Biochemist: The target is a DUF2969 domain-containing protein from Lactobacillaceae.

Target sequence: MSKKKQNIDVNLDEKKNSKGEVVQTLKIGSELIGEITTKESGMVADYRHKKTFPVKTVDEGIQMLISEYNLHH

Starting antibody Fv, with heavy (HC) and light (LC) chains each numbered sequentially: VH: QVQLQESGPELVKPGASVKISCKASGYTFTSSNISWVKQSNGKSLEWIGIIFIRFGLVNYNQKFKGKATLTVDQASSTAYMQLNSLTSEDSAVYYCVRGEGLTSSRYYWGQGTTLTVSS VL: DIVLTQSPSSIYASLGERVTLTCKASQDVIDRVNWFQQKPGKSPKTLIYRASNLFDGVPSRFSGGGSGQDYSLTISSLEFEDIGIYYCLQSKIGPHTFGGGTRLEIK

Backbone model:
């Protein structure tokens, strides 16, 4: 079990991009960590525009983004 | 069936702290979130914050930072909210609210906990 | 914070009437709107999620609609058990915010 020491402000926003695709945006603190985009072909999590993961649900996408964040900090 | 059982009514003095519990059953506790909501004067609803159970991460309404602390005990499937430095303005009904996933808006409400802070 | 303005503040309607409640958001909430019913002395009960989806066990006379900033809850034929206060909630971004409520009474 990982122990976080502080109240980290985790904020989720939902929007549509220019193609009309639904996008969830994850911020931790003031920092944008990544986005989950729902496309006709499937759902993709994008960590900081550096790394993408195919995912089956928004919840899985958020889990992947949080895991990547923890690995790099 | 999904059930959220909150702790019973509280009568406390100003300056004290209280810890309200919310015991969950009928679903997988760790795959969900718990929000807390304040209802004043039987009418006004305010979102206090949310805890994402699996990660132990929280998001607070700025108005309630320092007033409320959200925690969970996964072993007992129980969420907690502690309210500090109580004043008469904290007298209200407090609800725990379960979301089905990390981002779901399918909400199940607890029965509410009445808090009375009397001077 | 996103402000939700509910109107009207009170409705007095007859049994069997069609009743429409509105919820206006201060910015586009892209269908992230819930509707709740609260009967006297009870906790809130979810009626509608994601603007138009009927929650399990809710009678089909309830429906939700709208988009962008403008949302509505409709009761197609008012029944006595529908007396209570109706709230909307946006869950697009934190802090999540509630409307001020619409009280529904029967004439």
């Amino acid at each position: 079990m990982s122990k976080k020491k502080q109240n980290i402000d985790v904020n989720l926003d939902e929007k549509k991009n220019s193609k009309g695709e639904v996008v969830q945006t994850l911020k931790i603190g003031s920092e944008l960590i990544g986005e989950i985009t729902t496309k006709e072909s499937g759902m993709v999590a994008d960590y900081r525009h550096k790394k993408t993961f195919p995912v089956k649900t928004v919840d899985e996408g958020i889990q992947m983004l949080i895991s990547e964040y923890n690995l790099h900090h | 069936q999904v059930q959220l059982q909150e702790s019973g009514p509280e009568l406390v003095k100003p300056g004290a702290s209280v810890k309200i519990s919310c015991k969950a059953s009928g679903y997988t506790f760790t795959s969900s979130n718990i929000s807390w909501v304040k209802q004043s004067n039987g009418k006004s609803l305010e979102w206090i914050g949310i805890i994402f159970i699996r990660f132990g991460l929280v998001n607070y309404n700025q108005k309630f930072k320092g007033k409320a602390t959200l925690t969970v005990d996964q072993a007992s499937s129980t969420a907690y909210m502690q309210l500090n430095s109580l004043t008469s303005e904290d007298s209200a009904v407090y609800y725990c609210v379960r979301g089905e996933g990390l981002t779901s808006s399918r909400y199940y409400w607890g029965q509410g906990t009445t808090l009375t802070v009397s001077s | 914070d996103i402000v939700l303005t509910q109107s009207p503040s009170s409705i007095y309607a007859s049994l069997g009437e069609r009743v429409t409640l509105t919820c206006k958001a201060s910015q586009d909430v892209i269908d992230r709107v819930n509707w709740f019913q609260q009967k006297p002395g009870k906790s809130p009960k979810t009626l509608i999620y994601r603007a138009s989806n009927l929650f399990d066990g809710v009678p089909s006379r309830f429906s939700g609609g709208g988009s962008g900033q403008d949302y509505s809850l409709t009761i197609s034929s008012l029944e006595f058990e529908d007396i209570g206060i109706y709230y909307c909630l946006q869950s697009k971004i934190g802090p999540h915010t509630f409307g001020g409520g619409t009280r529904l009474e029967i004439k």

Structural biologist: All the structures and binding effects we discuss are computed predictions, not measurements.

Biochemist: What does HC F55H + LC K92I + LC G94L do to the starting design?

Structural biologist: It is expected to reduce affinity. Originally, HC Phe55 in CDR-H2 rests against target Gln63 and Ile66. In CDR-L3, LC Lys92 forms a salt bridge with target Asp13 and a hydrogen bond to the Glu14 backbone, while LC Gly94 grazes target Asn11 and Leu12. The variant cannot be placed reliably, so no single edit can be blamed.

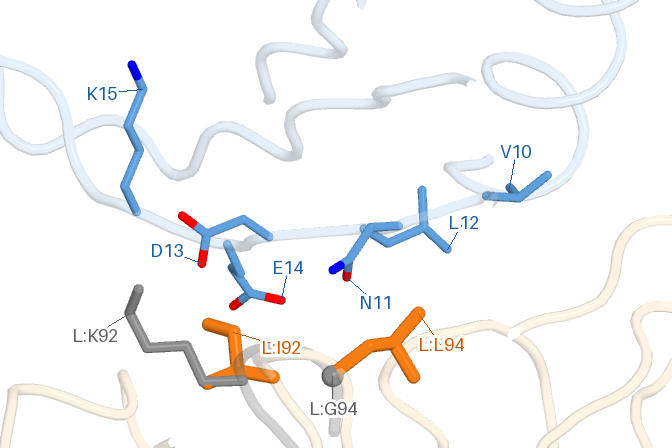
LC K92I and LC G94L overlaid on the earlier pose near target Val10 to Lys15, with old side chains gray, new ones orange and target residues blue. Here and below, any dashes link polar atoms that lie close in one sampled model; the discussion ignores those that don't recur across predictions.

Biochemist: What about HC N59S, in CDR-H2?

Structural biologist: The predicted effect is positive, and this becomes the working design. Serine keeps asparagine's hydrogen bond to the target Val10 backbone but gives up the packing there. HC Leu57 now reaches target Ile8, and LC Gly94 gains a backbone hydrogen bond to target Asp13, though LC Lys92 loses its salt bridge. A smaller side chain may let the binder settle more comfortably along this stretch.

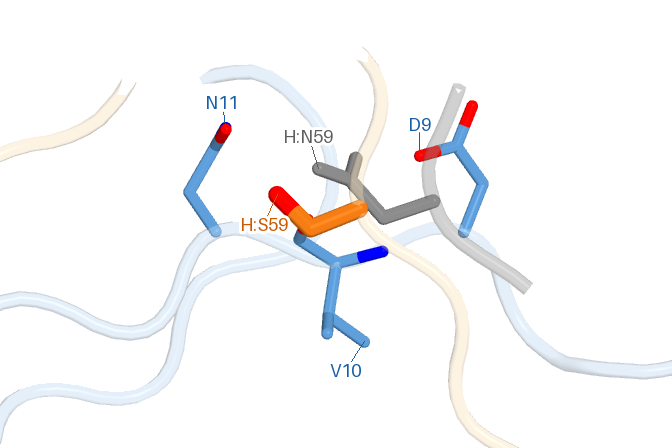
HC N59S beside target Asp9, Val10 and Asn11.

Biochemist: And LC R32Y, in CDR-L1?

Structural biologist: That design underperforms in silico, so the working design stands. Arginine lies against target Glu14 and pairs with its charge, which neutral tyrosine cannot do. The binder shifts, bringing the ring against target Lys56 and Thr57. The hydrogen bond from HC Ser59 to target Val10 and the salt bridge from HC Lys65 to target Asp9 also disappear.

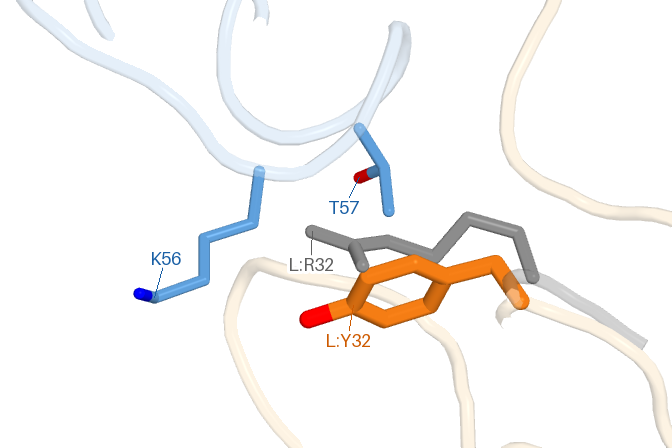
LC R32Y with target Lys56 and Thr57, the old binder overlaid on the new pose.

Biochemist: How does LC G94M fare?

Structural biologist: It is expected to enhance affinity, and we carry it forward. The backbone hydrogen bond to target Asp13 survives, and methionine adds packing against target Asn11 and Leu12. A flexible, nonpolar side chain plausibly covers strand surface that glycine leaves bare. Leucine here came with other edits, so it is not a clean comparison.

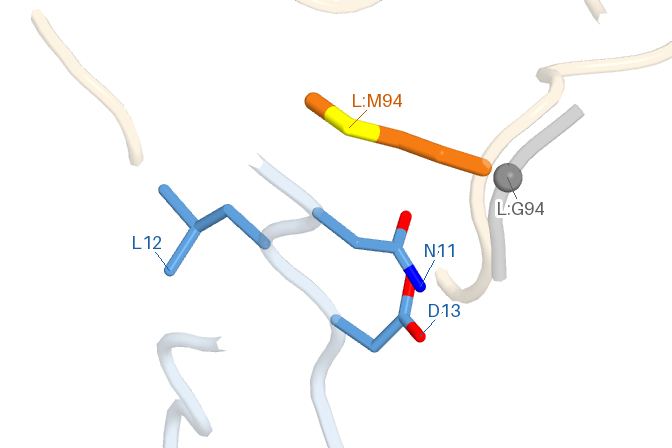
LC G94M alongside target Asn11, Leu12 and Asp13.

Biochemist: What does LC R32Y do with that methionine in place?

Structural biologist: The predicted effect is roughly neutral, and we keep arginine. Again the salt bridge to target Glu14 goes and the binder moves, this time putting tyrosine against target Leu12. HC Phe52 gains target Ile8 and Ile66, while HC Gly56 loses its backbone hydrogen bond with target Ile8. New contacts may offset the losses, so the salt bridge seems to help set the pose without being indispensable.

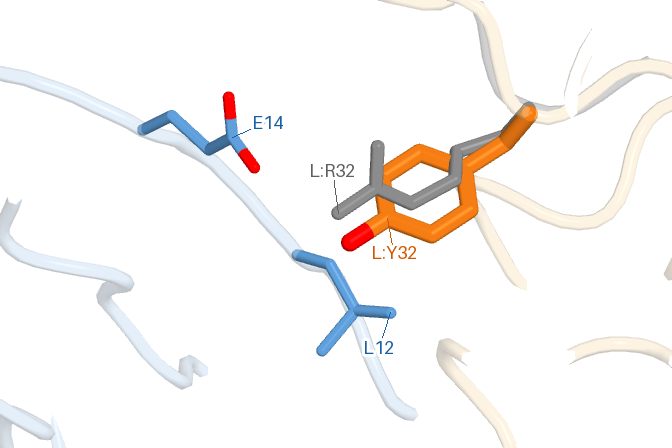
LC R32Y with target Leu12 and Glu14, the old binder overlaid on the new pose.

Biochemist: What happens with HC L102M, in CDR-H3?

Structural biologist: It scores about level with the working design in the predictions, so leucine stays. Leucine sits between strand and helix, touching target Leu12, Val58 and Ile62, and its backbone hydrogen-bonds to target Asp59. Methionine keeps Leu12 and Ile62 and leans on Asp59, but loses Val58 and the hydrogen bond. This greasy patch appears to accept more than one aliphatic shape.

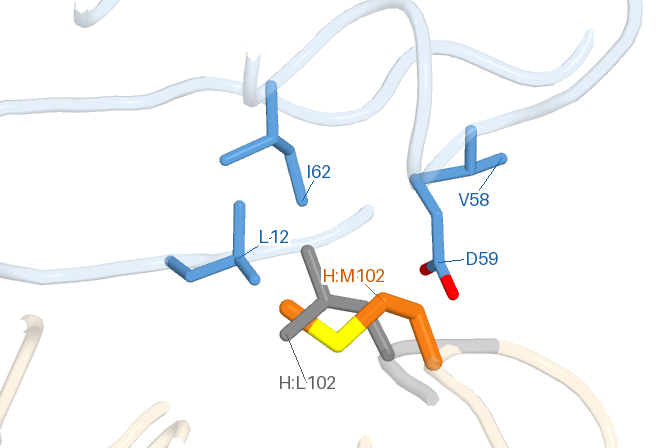
HC L102M among target Leu12, Val58, Asp59 and Ile62.

Biochemist: And HC R54K, in CDR-H2?

Structural biologist: By the model, it is less likely to bind, and it is dropped. Arginine only brushes target Asp59, and lysine only brushes target Gln63. Both are positively charged, and such faint contacts don't explain the loss.

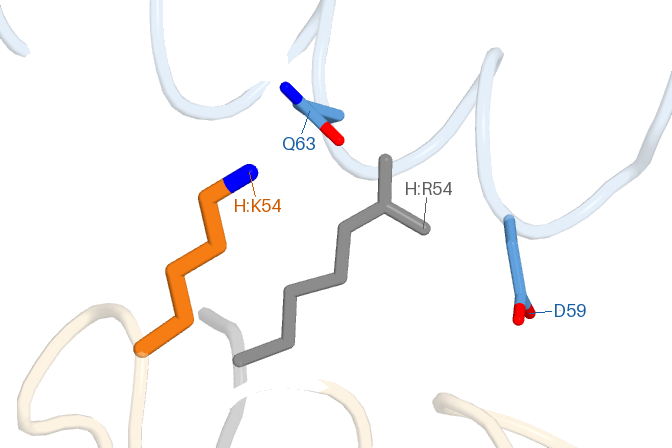
HC R54K near target Asp59 and Gln63.

Biochemist: What comes of HC F55L + HC L57A + LC K92Y?

Structural biologist: The combination scores below the working design in silico and is set aside. HC Leu55 keeps target Gln63 but loses Ile62. HC Leu57 spans target Ile8, Val10 and Ile66, whereas alanine reaches only Val10. LC Tyr92 retains the backbone pairing with target Glu14 and adds Lys15, while LC Ile30 loses contact with both. Thinner hydrophobic packing could be the cost, but the edits can't be separated.

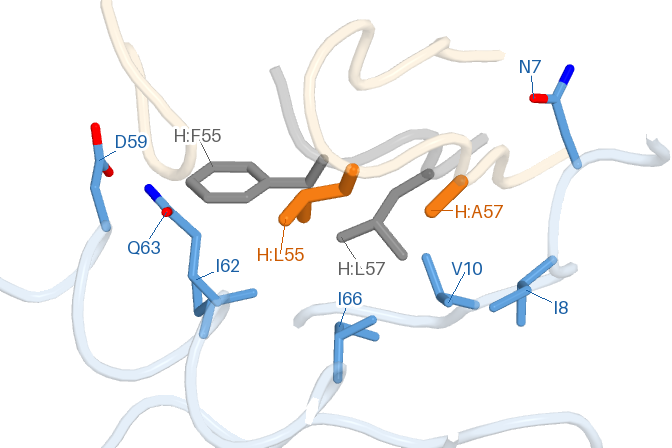
HC L57A and HC F55L near target Ile8, Val10, Ile62, Gln63 and Ile66.

Biochemist: What does LC I30F do in CDR-L1?

Structural biologist: It is expected to reduce affinity sharply, so isoleucine stays. Isoleucine lies along target Glu14, Lys15 and Lys16, whose side chains have nonpolar stems beneath their charged tips. With phenylalanine, no dependable binding arrangement emerges. The rigid ring may be too bulky for that spot, though this is only an inference.

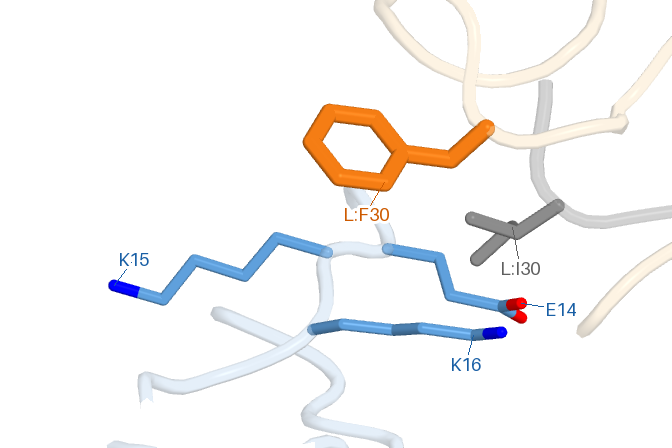
LC I30F next to target Glu14, Lys15 and Lys16.

Biochemist: How about HC L57R + HC G101D + LC I93L?

Structural biologist: The predicted effect is strongly negative, and none of these is kept. Beforehand, HC Leu57 nestles among target Ile8, Val10 and Ile66, HC Gly101 in CDR-H3 skims target Asp59, and LC Ile93 in CDR-L3 touches target Asp13. Afterwards, the binder's placement is uncertain. Arginine would bring charge into a hydrophobic cluster, and aspartate would approach another acid. Either could hurt, but neither is isolated.

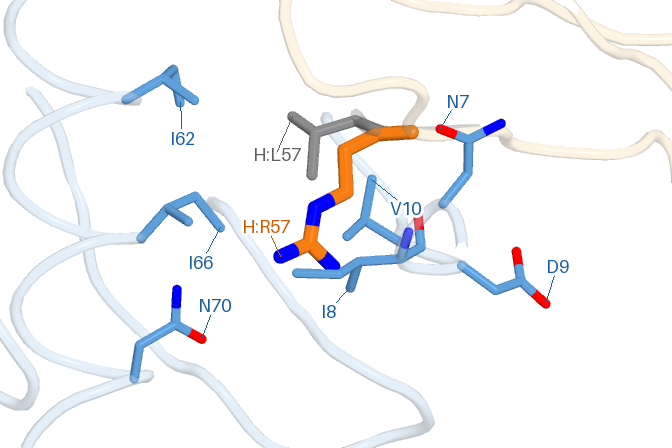
HC L57R overlaid on the earlier pose near target Ile8, Val10, Ile62 and Ile66.

Biochemist: And LC K92M by itself?

Structural biologist: It outperforms the working design in silico and replaces it. Like lysine, methionine lies against target Glu14 and pairs with it backbone to backbone. Lysine's salt bridge to target Asp13 is already gone, so an uncharged chain of similar shape may spare the cost of partly burying a charge. The contacts themselves show no gain, and LC Ile30 even loses target Glu14.

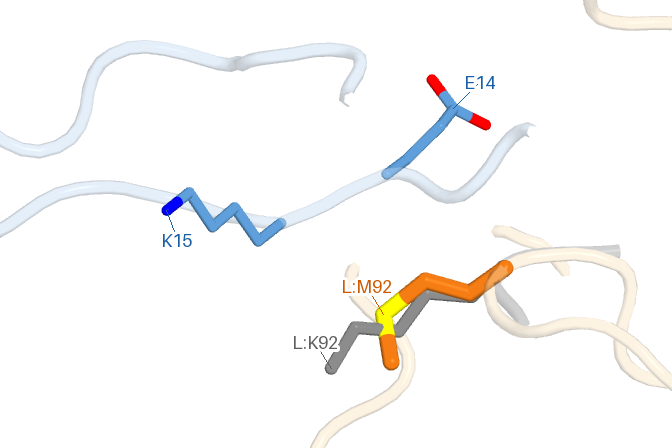
LC K92M beside target Glu14 and Lys15.

Biochemist: What is the result of HC S59G + HC E100T + HC L102V?

Structural biologist: This design is more likely to bind, by the model, and all of its edits carry forward. HC Gly59 gives up serine's hydrogen bond and hardly meets target Val10. In CDR-H3, neither glutamate nor threonine at HC 100 holds a lasting target contact. HC Val102 keeps target Leu12, Asp59 and Ile62, and recovers Val58 and the backbone hydrogen bond to Asp59, which leucine lacks in the preceding design. Framework HC Tyr60 also gains target Asp9. Compact valine may fit more snugly, but the credit belongs to the set.

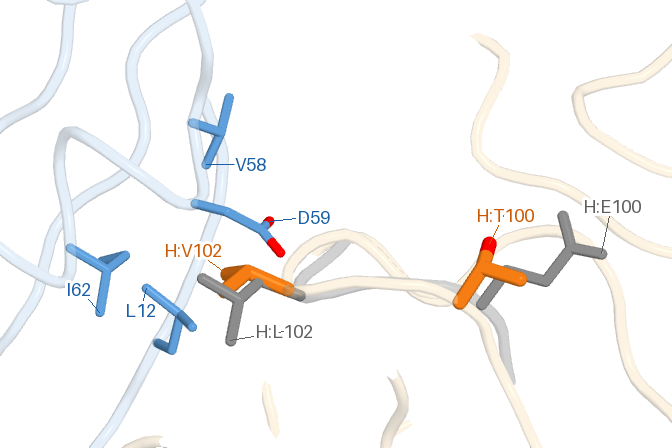
HC L102V and HC E100T with target Leu12, Val58, Asp59 and Ile62.

Biochemist: What does LC M94G do in this setting?

Structural biologist: Its predicted effect is negative, so methionine remains. Glycine preserves the backbone hydrogen bond to target Asp13 but loses the packing against Asn11 and Leu12. HC Tyr60 also lets go of target Asp9, and HC Val102 of target Val58. This mirrors the forward edit and supports a real contribution from the methionine side chain in the model.

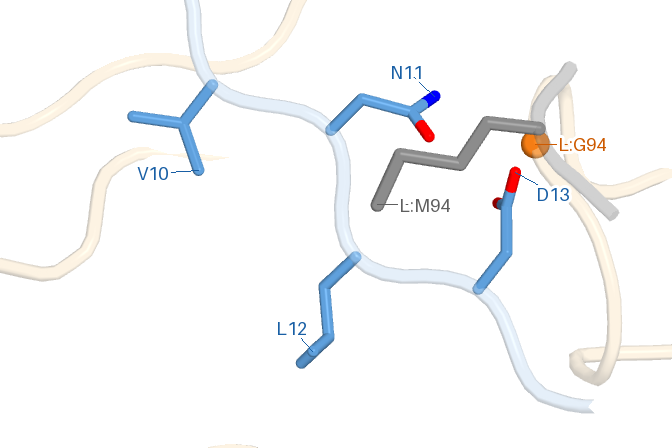
LC M94G alongside target Val10, Asn11, Leu12 and Asp13.

Biochemist: And HC F55A?

Structural biologist: Predicted affinity is essentially unchanged, and the working design keeps phenylalanine. The ring covers target Asp59, Ile62 and Gln63 on the helix, while alanine scarcely reaches Ile62. HC Arg54 moves against target Gln63, perhaps compensating. A residue can evidently make visible contacts yet contribute little overall, which cautions against blaming this position for the earlier combined losses.

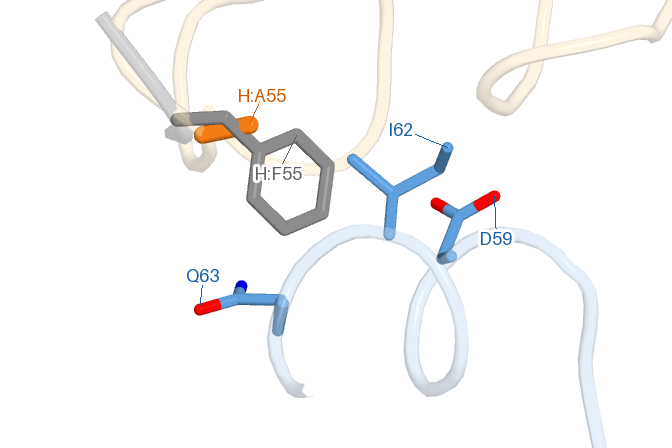
HC F55A facing target Asp59, Ile62 and Gln63.

Biochemist: What about LC I93Q?

Structural biologist: It performs much like the working design in silico and isn't adopted. Glutamine touches target Asp13 just as isoleucine does, and HC Thr103 picks up target Val58. Beside this acidic residue, a hydrophobic side chain seems unnecessary.

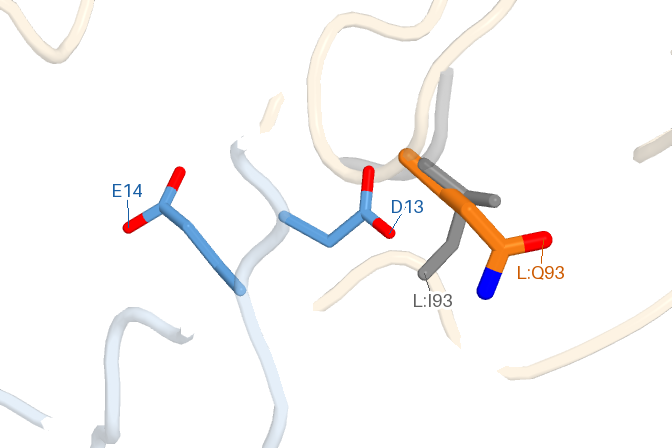
LC I93Q near target Asp13 and Glu14.

Biochemist: How does HC I51V + HC L57V + LC I93F turn out?

Structural biologist: It scores far below the working design in the predictions and is discarded. HC Ile51 in CDR-H2 has only a glancing contact with target Asn7, HC Leu57 bridges target Ile8, Val10 and Ile66, and LC Ile93 meets target Asp13. The variant has no trustworthy placement. Valine may be too short at HC 57, or the ring too large at LC 93, but the cause is unresolved.

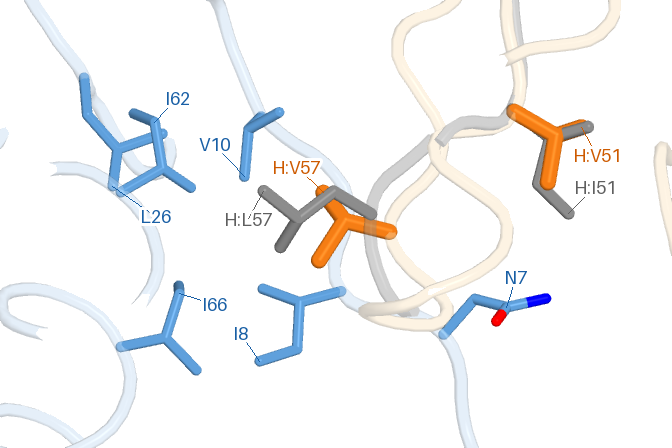
HC L57V and HC I51V overlaid on the earlier pose near target Asn7, Ile8, Val10 and Ile66.

Biochemist: Which design is best overall?

Structural biologist: The one carrying HC N59G + HC E100T + HC L102V + LC K92M + LC G94M. It is predicted to bind far better than the start, with a confidently modelled interface.

Its sequences are: VH: QVQLQESGPELVKPGASVKISCKASGYTFTSSNISWVKQSNGKSLEWIGIIFIRFGLVGYNQKFKGKATLTVDQASSTAYMQLNSLTSEDSAVYYCVRGTGVTSSRYYWGQGTTLTVSS VL: DIVLTQSPSSIYASLGERVTLTCKASQDVIDRVNWFQQKPGKSPKTLIYRASNLFDGVPSRFSGGGSGQDYSLTISSLEFEDIGIYYCLQSMIMPHTFGGGTRLEIK

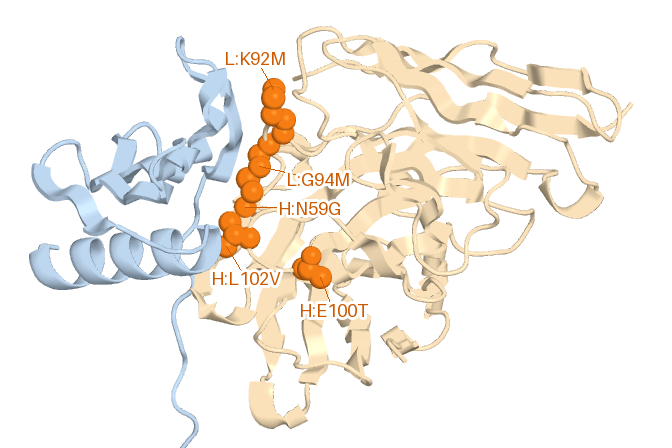
The whole final complex, with the target pale blue, the binder pale orange and side chains that differ from the start as orange spheres.

Biochemist: So what does this target want from a binder?

Structural biologist: The predictions favor backbone pairing along the target's loop and strand from Ile8 to Glu14. HC Gly56 and HC Val58 hydrogen-bond at the loop end, and LC Met92 and LC Met94 at the strand end. Methionine suits both LC positions, and each is supported by an edit made alone.

They also favor aliphatic side chains where that segment meets the helix. HC Val102 sits against target Leu12, Val58 and Ile62, near HC Phe52 on Leu12, while HC Leu57 joins target Ile8, Val10 and Ile66. Every design replacing that leucine fares worse in silico, though always with other edits. Small residues suit HC 59. The salt bridges run from LC Arg32 to target Glu14 and from HC Lys65 to target Asp9, and LC Ile30 rests on target Lys15 and Lys16.

Alanine at HC 55 and glutamine at LC 93 are tolerated. The predictions argue against phenylalanine at LC 30, glycine at LC 94 and lysine at HC 54, and tyrosine at LC 32 shifts the pose without any gain.